# Refining a minibinder against a Paenibacillus methylamine utilization protein

The starting design was a 78-residue helical minibinder that laid its first two helices and the loop between them against the target, a methylamine utilization protein from Paenibacillus.

Target sequence: MGTSTNKKKEDVGLPVGSSLPSQEIQAFTGELCQLDELDKPSIMIFISMYCSFCIDLLPHLSQIQQEHSDYQLMLFSTGDDDDHRDMIEYFKWNFPVFHMDQSEMENWFNIIQMPFMLVTNQHKVICKGVAYDAVGAAQLISNV

Starting design: GESDIEILFRIFRRLAIRYLAARNGRRDERDDAPPRPGEFEDEEEALAFLKSIASRFLPEEELYEFFERLMAEVEAEQ

Folding the sequences together gives this model.
Amino acid sequence: MGTSTNKKKEDVGLPVGSSLPSQEIQAFTGELCQLDELDKPSIMIFISMYCSFCIDLLPHLSQIQQEHSDYQLMLFSTGDDDDHRDMIEYFKWNFPVFHMDQSEMENWFNIIQMPFMLVTNQHKVICKGVAYDAVGAAQLISNV
Amino acid sequence: GESDIEILFRIFRRLAIRYLAARNGRRDERDDAPPRPGEFEDEEEALAFLKSIASRFLPEEELYEFFERLMAEVEAEQ
């Protein structure tokens, strides 16, 4: 069962147990990812460049990846190519970064709160929730 | 290569330009971007937000000069 942090709204994010959508996305580095064929364990993190909590999360992403090395972190961000190039270079990220519009996050993943995390394995959601830092991410994953 | 502080400066310059543009009320009604969490009532609020998040990346001794430079470049855009 996924983590619930807000009772005022319907559950946010794809339901635990559901499959990733049949969308193909492209990383900043050019690699294509067919989401409904993403079988390796993954930590999908969704952010907006206009969200303060999302910006605050950026310095913690490498720690999250390091602490959960059995998972592949994937960052989805409303930023443009210039944002992503500079962030990857500044933070020395070694995980893929994808552009995704706010509407795509809402339509494909039912994500309206950010920053948001989906943890997946075998293209299915195994847990989900809002994560503001490495401690929050670890708490979410520990419920798996 | 380019120094880390120059890269960070470029990142914050884009954020500052976007945040100040949003405060000017020139939002496209069809804009899907979610600046509602980042929407600011005035310049001072936007600047306070930028200072708050920059402090997470820079030691205090570098913040003053970083922000002075940032504001000079943003004003030059005008």

On the binder's first helix, I7, L8 and I11 covered the target surface around M87 and Y90, while R10, R14 and R18 paired with target aspartates. The second helix lay across the target's S52, I55, D56 and P59. All structures and binding effects here were computed, not measured.

## 1. Positions 32 and 57

The candidate with D to A at position 32 and F to L at position 57 was predicted to bind more tightly than the start. A32 gave up a glancing contact with the target's Q102. F57 had rested against the target's P59, Y90 and F91, whereas L57 only grazed Y90. Nearby, the binder's F49 replaced I53 against the target's I55, so the smaller leucine may have let the helix resettle. Both mutations were carried forward.

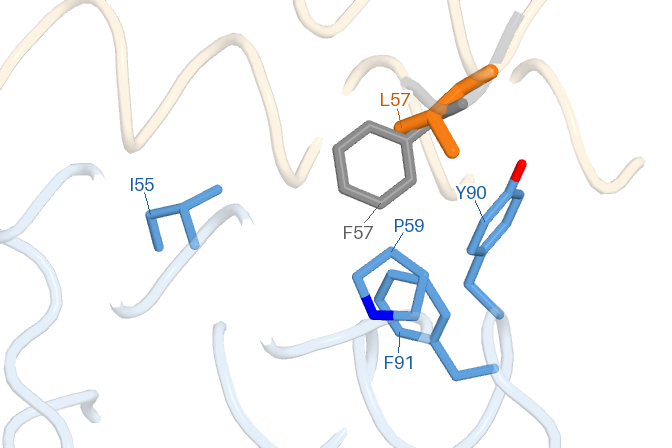
F to L at position 57 near target I55, P59, Y90 and F91, with the old side chain gray, the new one orange and target residues blue. Throughout, dashed lines are the polar contacts of just the one model drawn; the description keeps to bonds found in a majority of the models.

## 2. Positions 18, 38, 39 and 56

According to the model, R to L at position 18, G to L at 38, E to L at 39 and R to H at 56 greatly decreased binding relative to the best design so far. The binder shifted, losing salt bridges to the target's D83 and D56 and hydrogen bonds to its S52. Removing two arginines probably suited this acidic surface poorly.

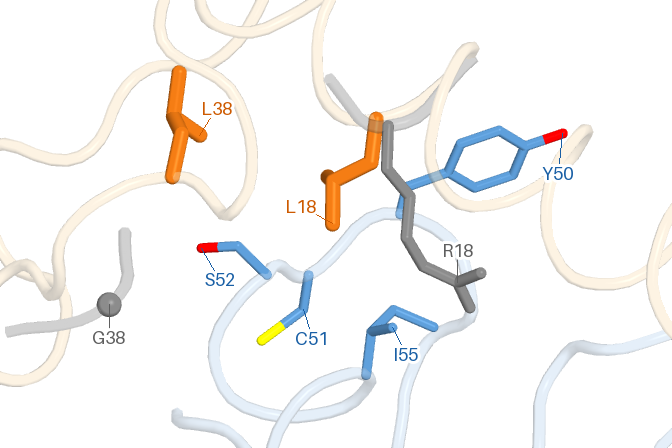
Leucines replacing R18 and G38 near target Y50, C51 and S52, with the old binder laid onto the new pose.

## 3. Positions 4, 8, 27 and 40

Combining D to F at position 4, L to F at 8, R to L at 27 and F to T at 40 was predicted to be highly unfavorable. The binder could not be placed reliably. D4 and L8 had both met the target's Y90, where two added rings may have been too bulky.

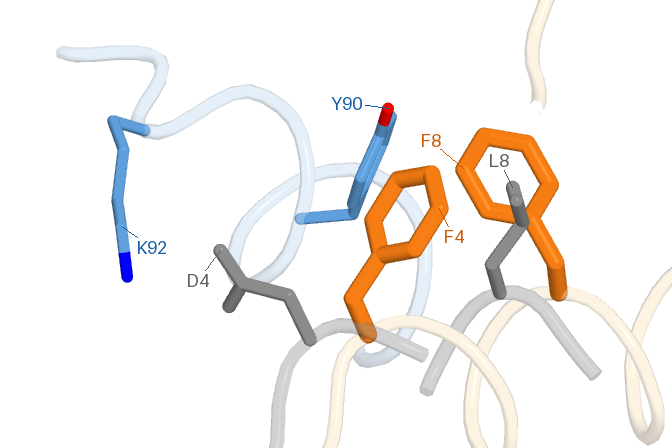
Phenylalanines replacing D4 and L8 near target Y90 and K92.

## 4. Positions 8 and 10

With L to S at position 8 and R to E at 10, the candidate was expected to bind far less tightly than the best design so far. No dependable arrangement emerged. Serine probably covered the target's Y90 poorly, and glutamate could have repelled its D86, formerly the partner of R10.

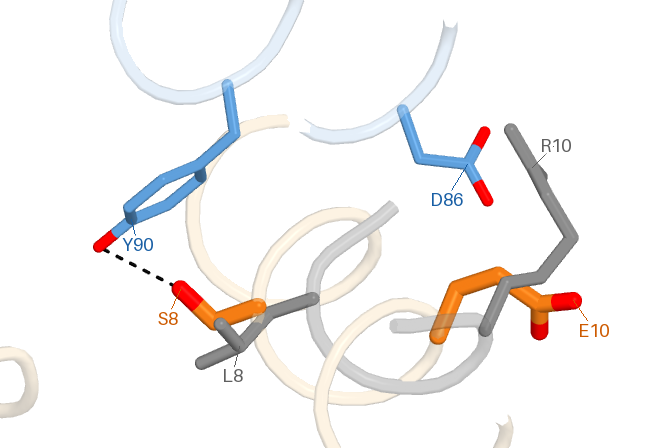
L to S at position 8 and R to E at 10 near target D86 and Y90.

## 5. Positions 27, 36, 38 and 61

In the model, R to V at position 27, R to D at 36, G to F at 38 and E to D at 61 decreased binding. F38 traded hydrogen bonds with the target's S52 for contact with its Y50. The charge reversal at 36 removed a salt bridge to the target's E106, a plausible cost. Positions 27 and 61 made no lasting contact.

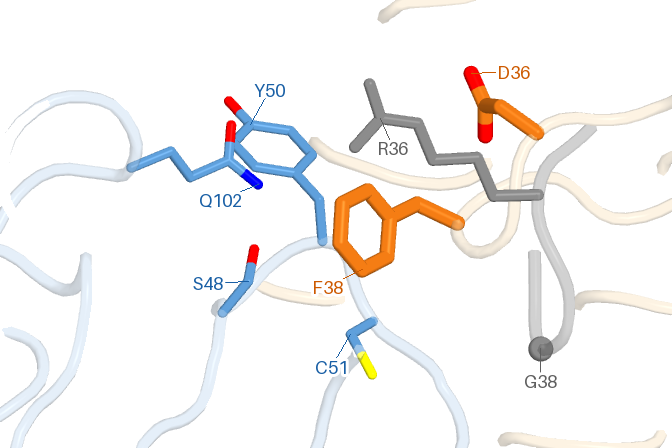
R to D at position 36 and G to F at 38 near target Y50 and Q102, with the old binder laid onto the new pose.

## 6. Positions 8 and 18

L to N at position 8 with R to A at 18 was computed to be strongly unfavorable. The binder's placement became uncertain. The pair removed a nonpolar neighbor of the target's Y90 and a charged partner of its D83, possibly loosening the first helix at both ends.

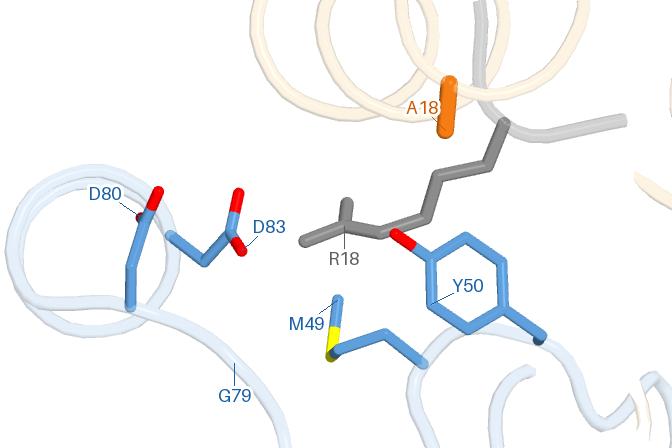
R to A at position 18 near target M49, Y50 and D83.

## 7. Positions 36 and 39

The candidate carrying R to P at position 36 and E to P at 39 was predicted to bind less tightly. R36 had reached the target's Q102 and E106, but P36 merely brushed its Y50, and P39 made no stable contact. The lost salt bridge or a stiffer loop could explain the decline.

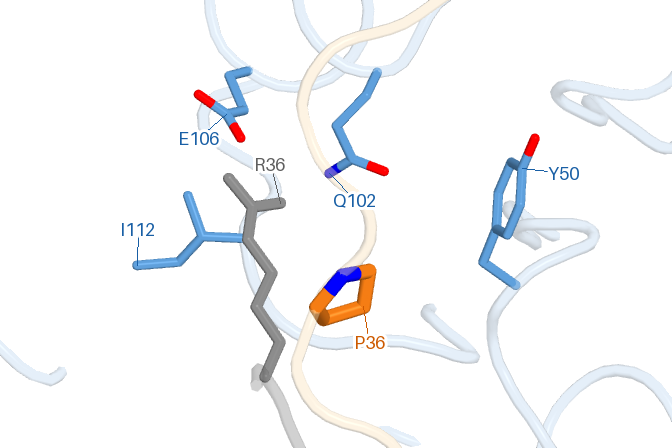
R to P at position 36 near target Y50, Q102 and E106.

## 8. Positions 11 and 14

Modelled binding fell sharply with I to N at position 11 and R to Y at 14. There was no trustworthy complex to inspect. I11 had nestled against the target's D86, M87 and Y90, and R14 had bridged its D83 and D86. Polar asparagine and uncharged tyrosine seemed poorly suited to those roles.

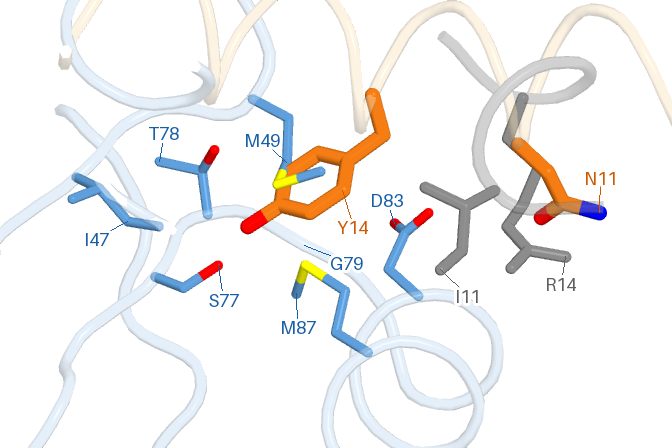
I to N at position 11 and R to Y at 14, overlaid on the earlier pose near target M49, D83 and M87.

## 9. Positions 18 and 40

R to L at position 18 with F to W at 40 was predicted to be unfavorable. W40 still met the target's S52. L18 preserved contact with the target's M49 and Y50 but lost the salt bridge to D83, suggesting that arginine's charge mattered as well as its long stem.

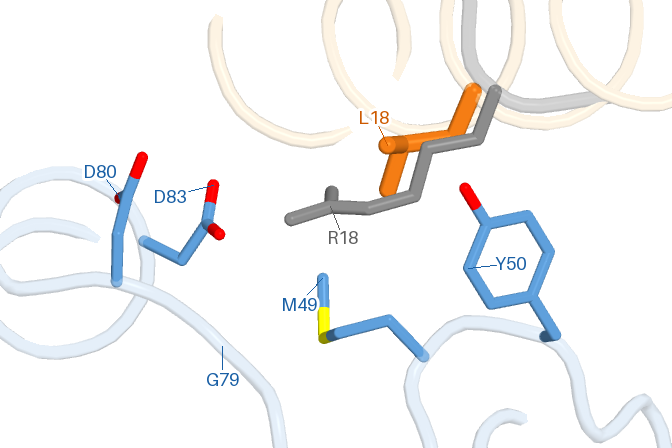
R to L at position 18 near target M49, Y50 and D83.

## 10. Positions 4 and 14

The candidate with D to F at position 4 and R to H at 14 was expected to bind much less tightly. Its position on the target was unresolved. Phenylalanine could not replace the salt bridge to the target's K92, and the shorter, mostly neutral histidine probably could not span its D83 and D86.

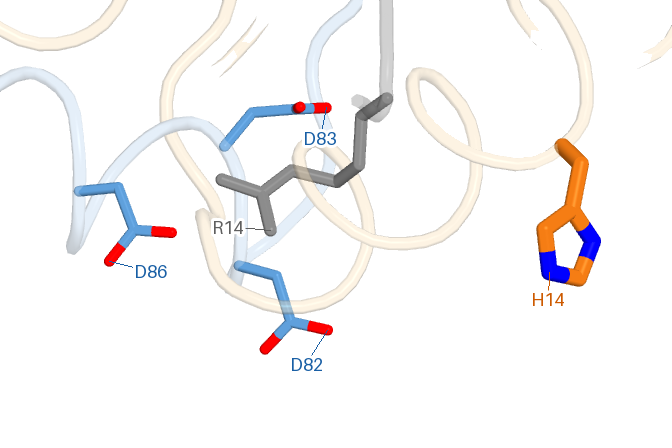
R to H at position 14, overlaid on the earlier pose near target D82, D83 and D86.

## 11. Positions 11, 18, 19 and 37

According to the model, I to N at position 11, R to Y at 18, Y to A at 19 and P to F at 37 greatly reduced binding. No convincing fit was found. I11 had contacted the target's M87, and R18 and Y19 its M49 and Y50, so several supports may have failed together.

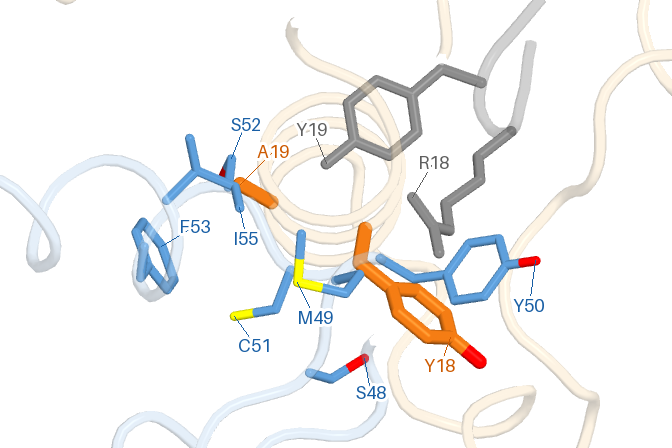
R to Y at position 18 and Y to A at 19, overlaid on the earlier pose near target M49 and Y50.

## 12. Positions 7, 19, 53 and 56

Together, I to T at position 7, Y to F at 19, I to F at 53 and R to G at 56 were computed to be very unfavorable. The new contacts could not be established, leaving the cause open. One possibility was that the small, polar threonine could not replace I7 against the target's D86, E89 and Y90.

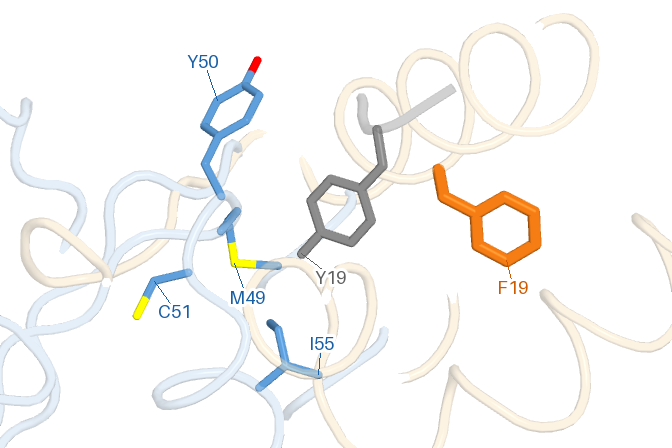
Y to F at position 19, overlaid on the earlier pose near target M49, Y50 and I55.

## 13. Positions 7 and 27

With I to R at position 7 and R to V at 27, the candidate was predicted to bind far more weakly. It found no reliable placement. R27 had lacked a persistent contact, so suspicion fell on position 7, where arginine may have fitted badly against the target's Y90 despite the acids nearby.

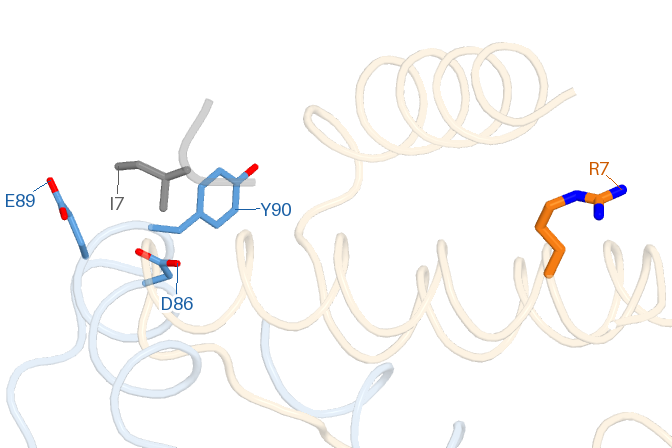
I to R at position 7, overlaid on the earlier pose near target D86, E89 and Y90.

## 14. Positions 18, 39, 49 and 57

Modelled binding dropped steeply with R to Q at position 18, E to D at 39, F to I at 49 and L to Q at 57. Q18 lost the target's M49 and D83, and I49 no longer reached its I55 and D56. A new hydrogen bond from Q57 to the target's Y90 apparently could not compensate.

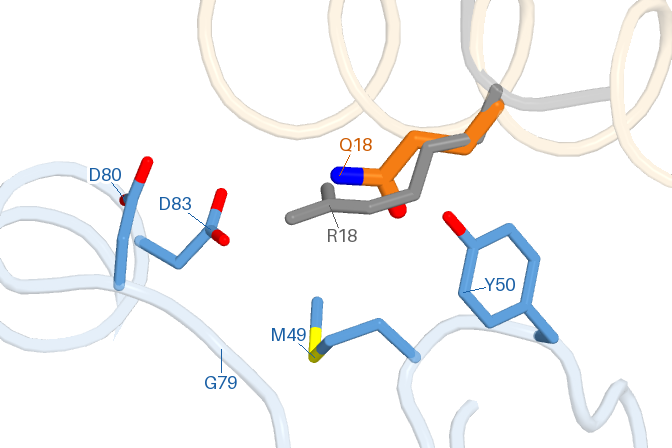
R to Q at position 18 near target M49, Y50 and D83.

## 15. Positions 27 and 36

R to F at position 27 with R to K at 36 was predicted to be unfavorable. F27 only skimmed the target's Y50. K36 kept the positive charge yet lost the target's Q102 and E106, perhaps for want of arginine's reach.

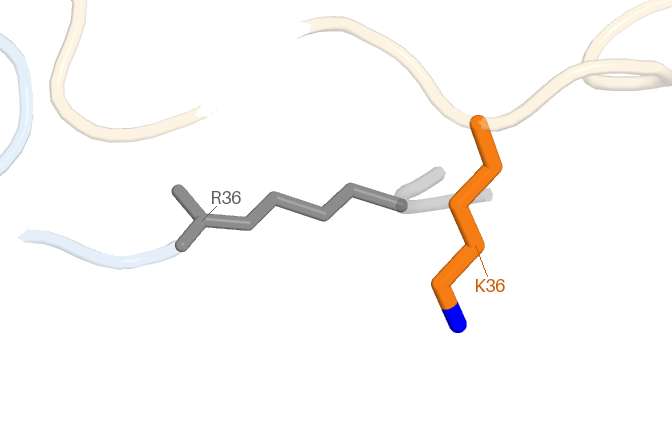
R to K at position 36, with the old binder laid onto the new pose and no target residue close enough to draw.

## 16. Positions 7, 14, 15 and 40

The candidate combining I to V at position 7, R to K at 14, L to F at 15 and F to K at 40 was expected to bind less tightly. F15 spread beyond the target's I55 to its M49 through S52. However, V7 lost the target's E89 and Y90, K14 exchanged its D82 and D86 for D80, and K40 left its S52. These losses seemingly outweighed the broader packing.

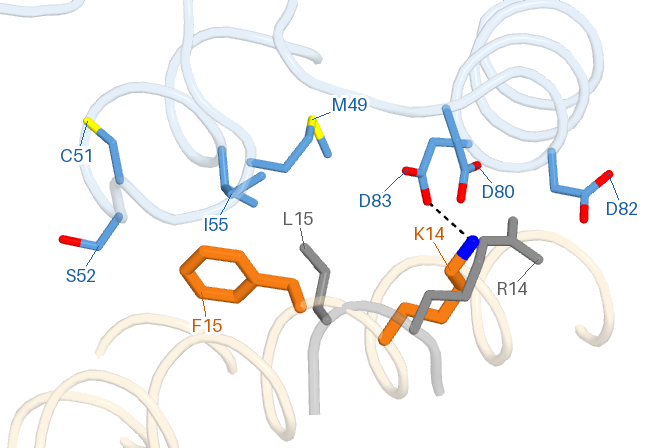
R to K at position 14 and L to F at 15 near target M49, I55, D80 and D83.

## 17. Positions 19, 56, 57 and 61

In the model, Y to F at position 19, R to G at 56, L to M at 57 and E to D at 61 left binding about unchanged. The hydrogen bond to the target's M49 backbone and the salt bridge to its D56 disappeared, while F19 reached its I55 and M57 its F91. Nonpolar gains may have balanced polar losses. The mutations were not kept.

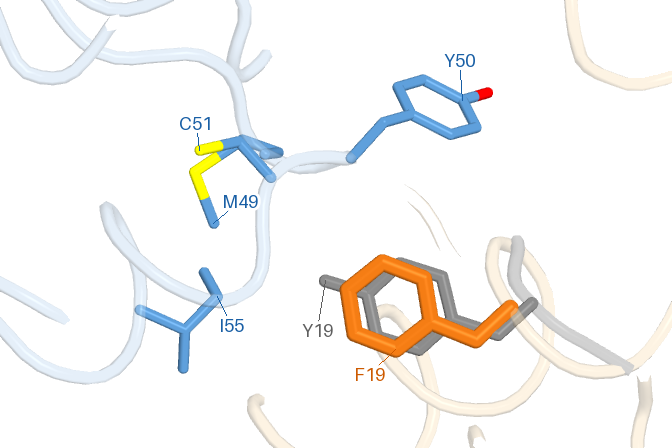
Y to F at position 19 near target M49, Y50 and I55.

## 18. Positions 27, 35, 38 and 53

R to V at position 27, P to S at 35, G to P at 38 and I to F at 53 were together predicted to be favorable. V27 made no lasting contact, S35 grazed the target's Y50, and P38 gave up the hydrogen bonds to its S52. Whereas I53 had touched the target's charged D56, F53 lay against its nonpolar I55 and P59. That match plausibly helped, although the same mutation appeared in the much poorer candidate 12 and was never tested alone. All four were kept.

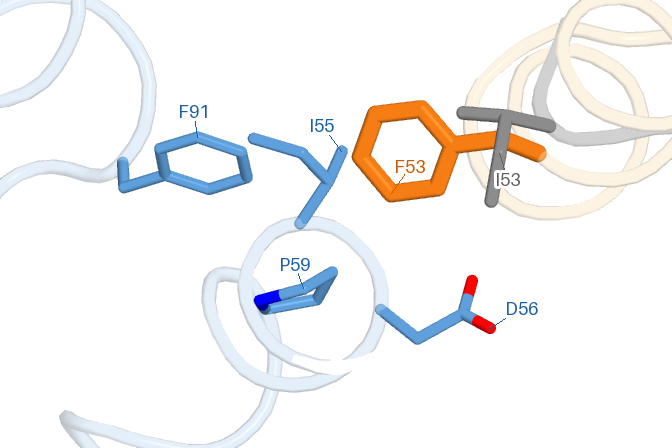
I to F at position 53 near target I55, D56, P59 and F91.

## The resulting design

Candidate 18 was the best overall, with far better predicted binding than the start. It carried A32 and L57 from candidate 1, plus V27, S35, P38 and F53.

Final design: GESDIEILFRIFRRLAIRYLAARNGRVDERDAAPSRPPEFEDEEEALAFLKSFASRLLPEEELYEFFERLMAEVEAEQ

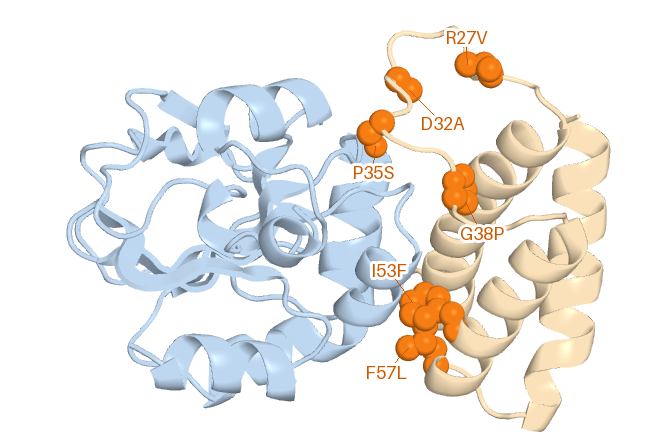
The final complex, with the target pale blue, the binder pale orange and side chains that differ from the start as orange spheres.

## What this target wants from a binder

Because mutations always came in groups, preferences at single positions remained inferences. On the binder's first helix, the predictions favored aliphatic I7, L8 and I11 around the target's M87 and Y90, arginines at 10, 14 and 18 facing its D83 and D86, and D4 beside its K92. Farther along, they favored phenylalanines at 40, 49 and 53, with leucine at 57, over the target surface from S52 to P59.

The predictions disfavored candidates that put polar side chains at 7, 8 or 11 or replaced those three arginines. Candidates replacing R36 also fared worse, although it was not among the final design's main contacts. The hydrogen bonds from Y19 and G38 and the salt bridge from R56 appeared more expendable when nonpolar contact was gained elsewhere.